A phenylalanine on a loop is the most distinctive residue of this site, which also takes in a short stretch of helix ending in a leucine and a tyrosine. The target is a thioredoxin-like fold domain-containing protein from a Candidatus Saccharibacteria bacterium, and the sequence here may be one domain of it.

Target sequence: MKVIMLYRPDSEFARSSEQFVREFERRTGKAVEKINIDSPRGIELAQLYGVMSHPAFVATSDDGQFQKMWSGHPLPLIDELNAYADNKR

The starting design is a helical minibinder of 91 residues: MSKKEQIKKLKSLVKLRRKLLKGEPSKEEKKLLRIIIRNAKNPEYRENMGFPPAEQMKGIIKGADSEDDEEIVELAKELLRLAEEYIKENQ

Predicted starting complex, target first:
Amino acid sequence: MKVIMLYRPDSEFARSSEQFVREFERRTGKAVEKINIDSPRGIELAQLYGVMSHPAFVATSDDGQFQKMWSGHPLPLIDELNAYADNKR
Amino acid sequence: MSKKEQIKKLKSLVKLRRKLLKGEPSKEEKKLLRIIIRNAKNPEYRENMGFPPAEQMKGIIKGADSEDDEEIVELAKELLRLAEEYIKENQ
């Protein structure tokens, strides 16, 4: 199970989004991949999972099976996101 | 989530799949098509994307775990056609 964050690094939300990921990683020891939503890979993932607003968090299995999405504000709770980050269901 | 937002998500996915099915997909593009088709079995994914009801997608869902790349490509073409019809009927 993995979590990705699609966000725009130049946006007014970038600093808070990055701080959230740092705090999540610090508390849980688990990683969140930060992806620029305007990059070629970010555009592809947004189309694949139907991401219409940023920042967004998408939880998937390792083979890309959709589990859950949190898009826009408010950002997810750390404990909620942690349930999806590194566990097999 | 509004019907309008669901249709926008589905249009976005249709755009990705049209690009992937424009010609003969590469091995990497087939991997992505496989991810899309496998996700079609997942009711959370269907609801998130605004797909048609599962009854309209039975053939795609039944074949979603196929290891035959040619079958996955044909299912992706069928899903694209169904999604386009659903968008047309609901906008």

Nothing here has been assayed, and every structure and effect on binding is a model's prediction.

The binder meets the target with three helices. From helix 1, K9 lies against target G50 and M52, and L16 against target Q47 and L48. From helix 2, L32 touches target E44, I35 and I36 meet target L48, and N39 hydrogen-bonds to the loop carrying the phenylalanine, target F66. Binder N42 also bonds to that loop, while E44, Y45, N48 and M49 of helix 3 gather around target Y49 and F66. Each mutant is made from and compared with the baseline, the best design so far.

## Mutant 1: Y45R

Swap in Y45R and the design ends up a far weaker binder in prediction. In the baseline, this helix 3 tyrosine rests against target Y49 and F66 and hydrogen-bonds to the backbone of target L48. With arginine, the binder cannot be placed reliably, so there are no new contacts to read. A flexible, charged chain is probably a poor substitute for a ring beside two aromatic residues.

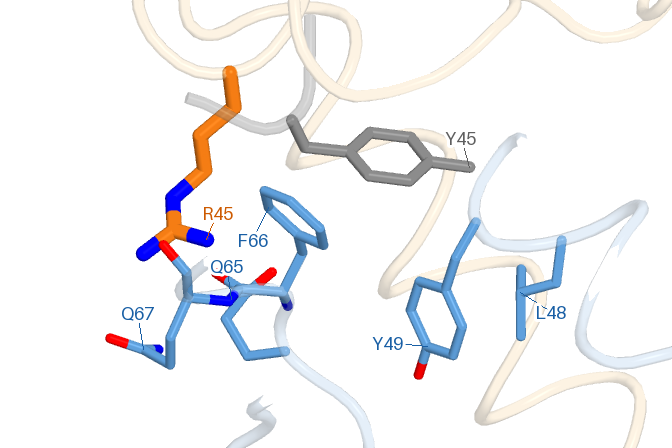
Y45R is laid onto the baseline pose, with the old side chain in gray, the new one in orange and target L48, Y49, Q65, F66 and Q67 in blue. Throughout, dashed lines are the polar contacts of just the one model drawn; a bond that most other predictions lack is treated as absent in the text.

## Mutant 2: N39K

For binding to the target, N39K is predicted to be very harmful. Binder N39, on helix 2, hydrogen-bonds to the backbone of target G64 and F66, and both touches target Q65 and bonds to it through its own backbone. The lysine mutant yields no trustworthy pose. An amide can both donate and accept hydrogen bonds, whereas the longer lysine side chain only donates, which likely spoils the match to this loop.

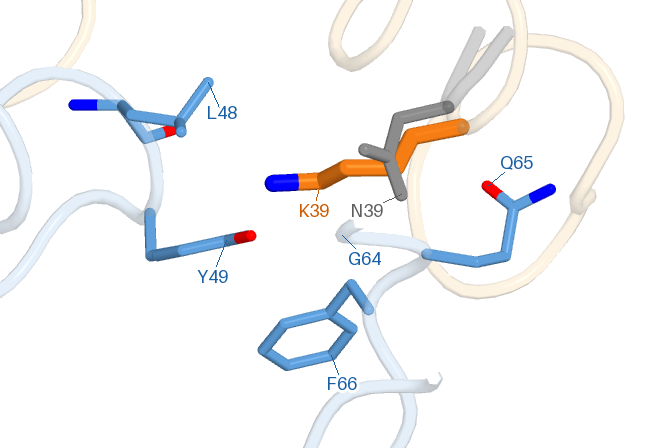
N39K is overlaid on the baseline pose near target G64, Q65 and F66.

## Mutant 3: L13M

Mutant L13M has a predicted affinity similar to the baseline's. Binder L13, on helix 1, only grazes target Q47 and L48, and methionine makes no lasting contact. Elsewhere, binder K9 gains a hydrogen bond to the backbone of target G50, while binder I35, N48 and M49 lose their packing against target G64, F66 and G50, respectively. The position seems peripheral, and leucine stays.

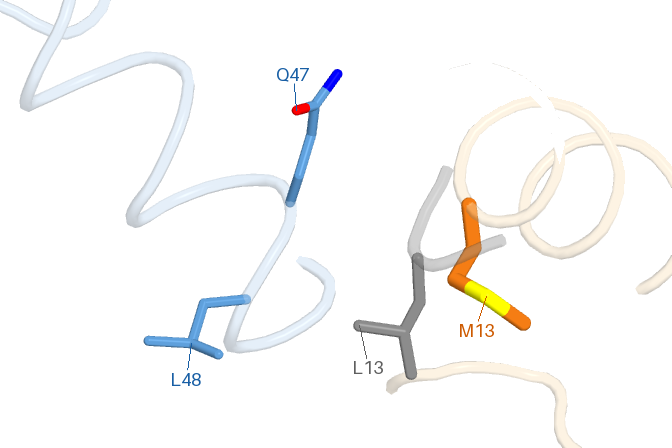
L13M is shown beside target Q47 and L48.

## Mutant 4: Y45A

The computed binding verdict on Y45A is that it worsens. Alanine still touches target F66 but gives up the tyrosine's contact with target Y49 and its bond to the L48 backbone. Binder N39 also loses its bond to target G64 and its packing on Q65, and binder E44 leaves target F66. A new salt bridge from binder R38 to target D63 and a contact from binder M49 to target F66 do not make up the difference. Alanine costs less than arginine, but both results suggest that the tyrosine's ring, its hydrogen bond or both matter here.

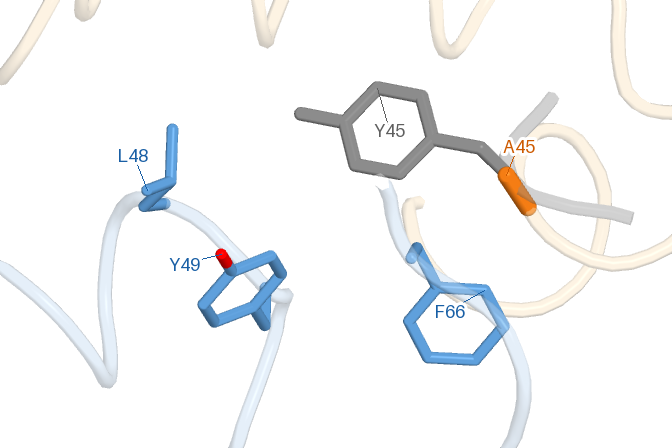
Y45A is shown with target L48, Y49 and F66.

## Mutant 5: M49Y

In the M49Y mutant, the modelled interaction with the target is greatly weakened. The new tyrosine on binder helix 3 touches target Y49 and G50, just as methionine does, but the binder shifts on the target. Hydrogen bonds from binder N39 to target G64 and from binder N48 to target Y49 disappear, as does the contact of binder E44 with target F66. The rigid ring probably fits only by displacing the rest of the interface.

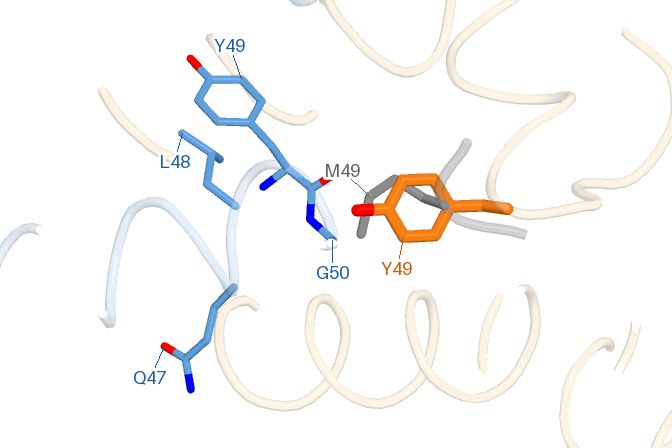
M49Y appears alongside target Q47, L48, Y49 and G50.

## Mutant 6: K9L

Swap in K9L and the result is expected to be a weaker binder. Lysine on helix 1 lies along target G50 and M52, while leucine reaches only M52. Binder N48 loses its hold on target Y49 and F66, and binder M49 leaves target G50. In exchange, binder N39 touches target F66 and binder E44 forms a salt bridge with target K68. A branched, nonpolar side chain may be ill suited to the exposed backbone at the glycine.

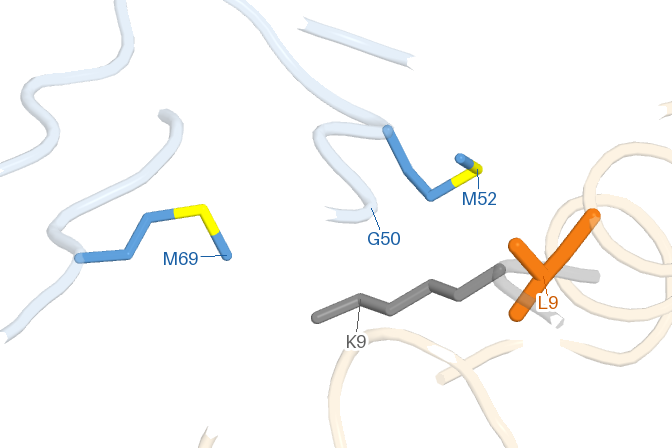
K9L is shown with target G50, M52 and M69.

## Mutant 7: K9N

For predicted binding, K9N is of little consequence. Asparagine keeps the contacts with target G50 and M52 and adds a hydrogen bond to the G50 backbone. Binder E5 picks up target M52 and binder N39 packs against target F66, but binder I35 loses target G64 and binder N48 loses target Y49 and F66. Those N48 losses also occur in K9L, so they are unlikely to explain that result alone. Keeping a polar residue against target G50 looks more important. Lysine is retained.

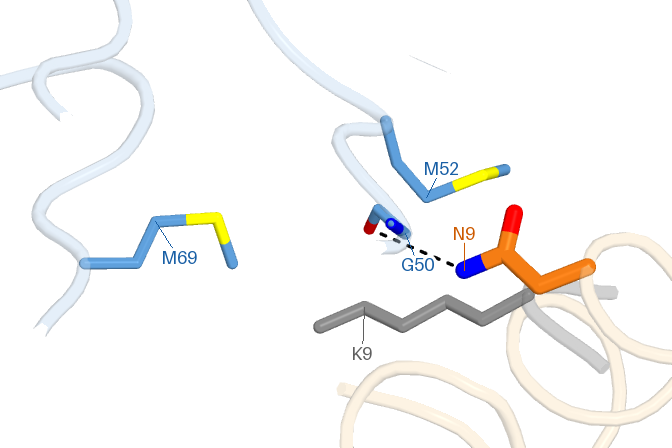
K9N appears next to target G50, M52 and M69.

## Mutant 8: M57V

Mutant M57V has far lower computed affinity than the baseline. Binder M57 sits on helix 4 with no persistent target contact, yet with valine the complex has no dependable pose. The contacts do not explain this. Valine is shorter and less comfortable in a helix, so it may disturb the binder's own fold.

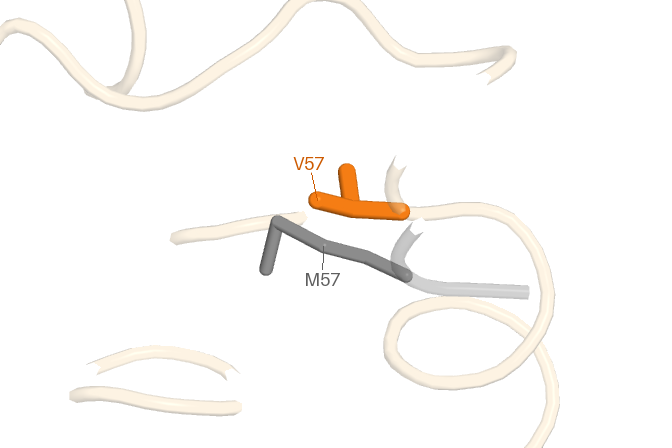
M57V is shown with no target residue close enough to draw.

## Mutant 9: N39Q

The verdict on N39Q is worse predicted binding. Glutamine keeps the hydrogen bond to the backbone of target F66 and lies against Q65 and F66, but the bonds to target G64 and Q65 are gone. Binder E44 also loses target F66, while binder R38 gains a salt bridge with target D63. Keeping the amide is less damaging than introducing lysine, but one extra methylene appears enough to upset the geometry.

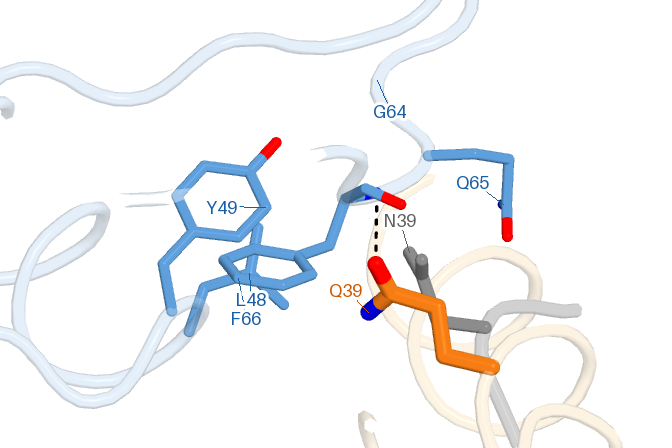
N39Q is shown at target G64, Q65 and F66, with L48 and Y49 also drawn.

## Mutant 10: K19R

In the K19R mutant, the predicted interaction with the target is strengthened. Lysine at this helix 1 position has no regular partner on the target, whereas arginine forms a salt bridge with target E44. The charge is unchanged, so the gain plausibly comes from arginine's longer reach and its flat guanidinium group, which pairs well with a carboxylate. K19R is carried forward in the new baseline.

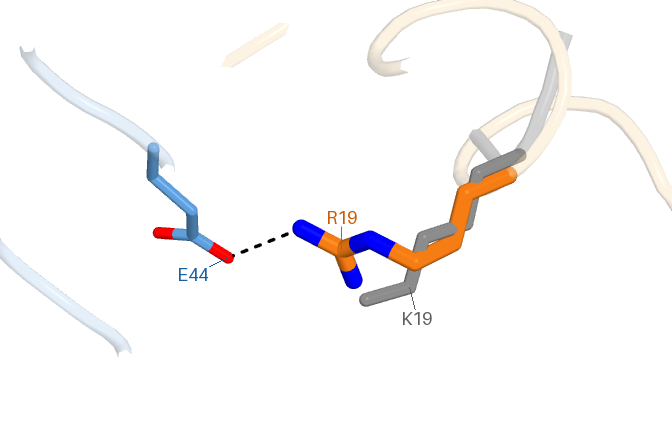
K19R is shown with target E44.

## Mutant 11: M49E

Swap in M49E and the design becomes a much weaker binder in the model. Methionine's packing against target Y49 and G50 gives way to a complex with no reliable placement. Glutamate would bring a charge against an aromatic ring and nearby backbone, where shedding water is probably costly. Taken with M49Y, this suggests that the position needs a side chain both nonpolar and pliable.

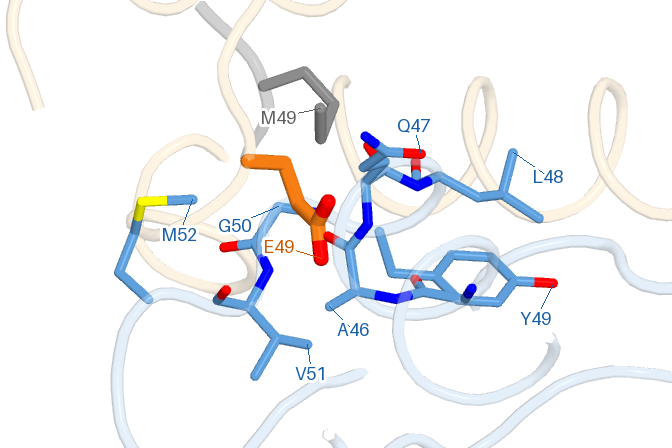
M49E is overlaid on the baseline pose beside target residues L45 through M52.

## Mutant 12: A83G

For binding to the target, A83G is computed to be severely harmful. Binder A83, on helix 5, has no stable contact with the target, and the glycine mutant cannot be positioned with confidence. No interface contact accounts for the loss. Glycine removes a methyl group and loosens helices, so damage to the scaffold is a reasonable guess.

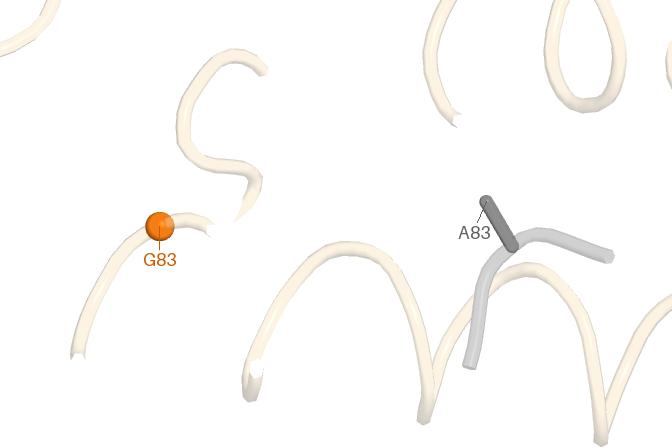
A83G is laid onto the baseline pose, with no target residue near enough to draw.

## Mutant 13: F51L

Mutant F51L has about the same expected affinity as the baseline. Neither side chain at this binder loop position keeps contact with the target, and the one change is that binder L13 settles against target L48. The loop seems to tolerate a smaller hydrophobic residue, but the mutation is not kept.

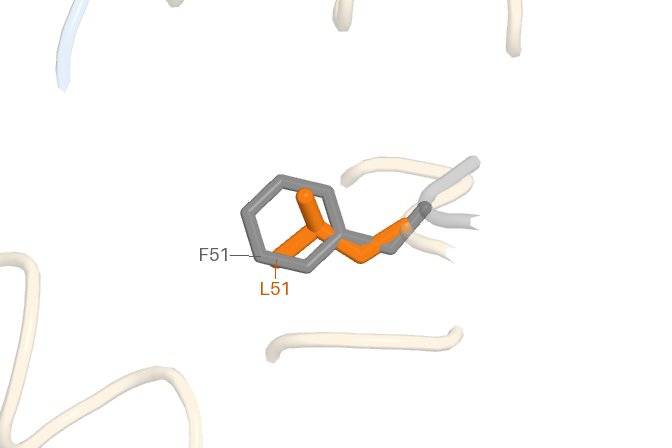
F51L is shown without target residues, as none lies close enough.

## Mutant 14: R17L

The binding verdict on R17L is a predicted improvement. Neither arginine nor leucine at this helix 1 position holds a contact with the target, and the only interface change is that binder I35 comes off target L48. The contacts leave the gain unexplained, though leucine might steady the binder's own packing. R17L joins K19R in the baseline.

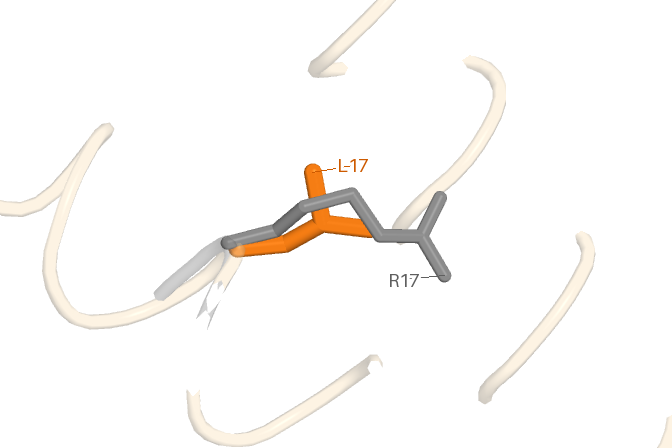
R17L appears with no target residue within drawing range.

## Mutant 15: E44H

In the E44H mutant, the modelled interaction is preserved. Histidine on binder helix 3 rests against target F66 as glutamate does, and binder I36 picks up a contact with target L48. Offering the phenylalanine another ring brings no evident advantage, and the baseline stands.

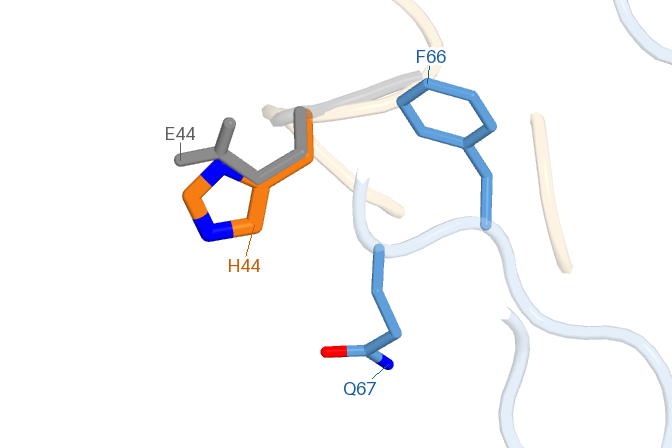
Binder mutation E44H is shown with target F66 and Q67.

## Mutant 16: E44Q

Swap in E44Q and the binder is predicted to bind much like the baseline. Glutamine keeps the contact with target F66, with roughly the same shape and no charge. Together with E44H, this suggests that the negative charge at binder position 44 is dispensable. The mutation is not carried forward.

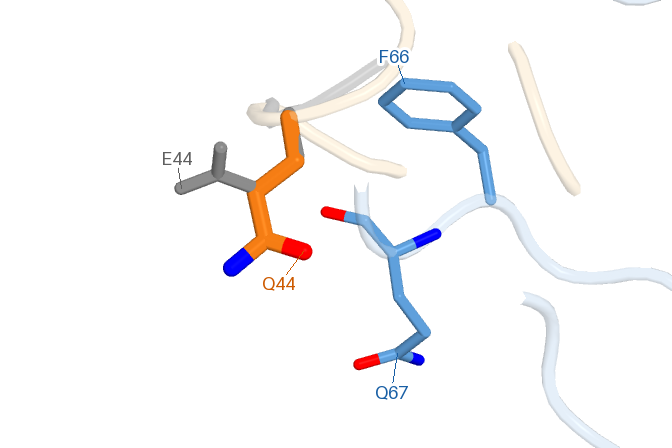
Binder mutation E44Q appears beside target F66 and Q67.

## The resulting design

The best design is K19R/R17L, which is predicted to bind far better than the start, with a confidently modelled interface.

Final sequence: MSKKEQIKKLKSLVKLLRRLLKGEPSKEEKKLLRIIIRNAKNPEYRENMGFPPAEQMKGIIKGADSEDDEEIVELAKELLRLAEEYIKENQ

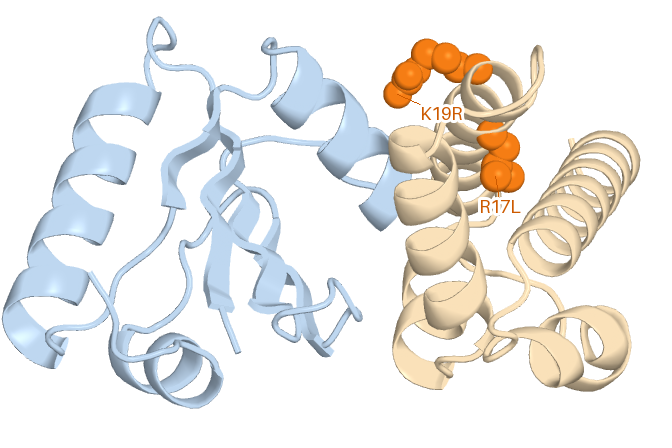
The whole final complex is shown with the target in pale blue, the binder in pale orange and the K19R/R17L side chains as orange spheres.

## What the target wants

The predictions favor a binder that hydrogen-bonds to the target's backbone while packing around target Y49 and F66. Binder N39, Y45 and M49 appear to carry this interface. Position 39 does best with a short amide that reaches target G64 and F66, position 45 with a tyrosine that meets both rings and the backbone of target L48, and position 49 with a flexible, nonpolar chain against target Y49 and G50. Binder N42 and N48 add backbone hydrogen bonds, and K8, L16 and L32 add packing, though none of these is tested by mutation.

Around that center, the predictions favor arginine at binder position 19 to pair with target E44, lysine or asparagine at 9 against target G50 and M52, and leucine at 17, for reasons the contacts do not reveal. Binder positions 13, 44 and 51 tolerate the substitutions tried. The predictions argue against lengthening N39, replacing the Y45 ring, putting an aromatic ring or a negative charge in place of M49, or placing leucine at 9. They also favor keeping binder M57 and A83, where smaller residues less suited to helices sharply lower predicted binding from outside the interface.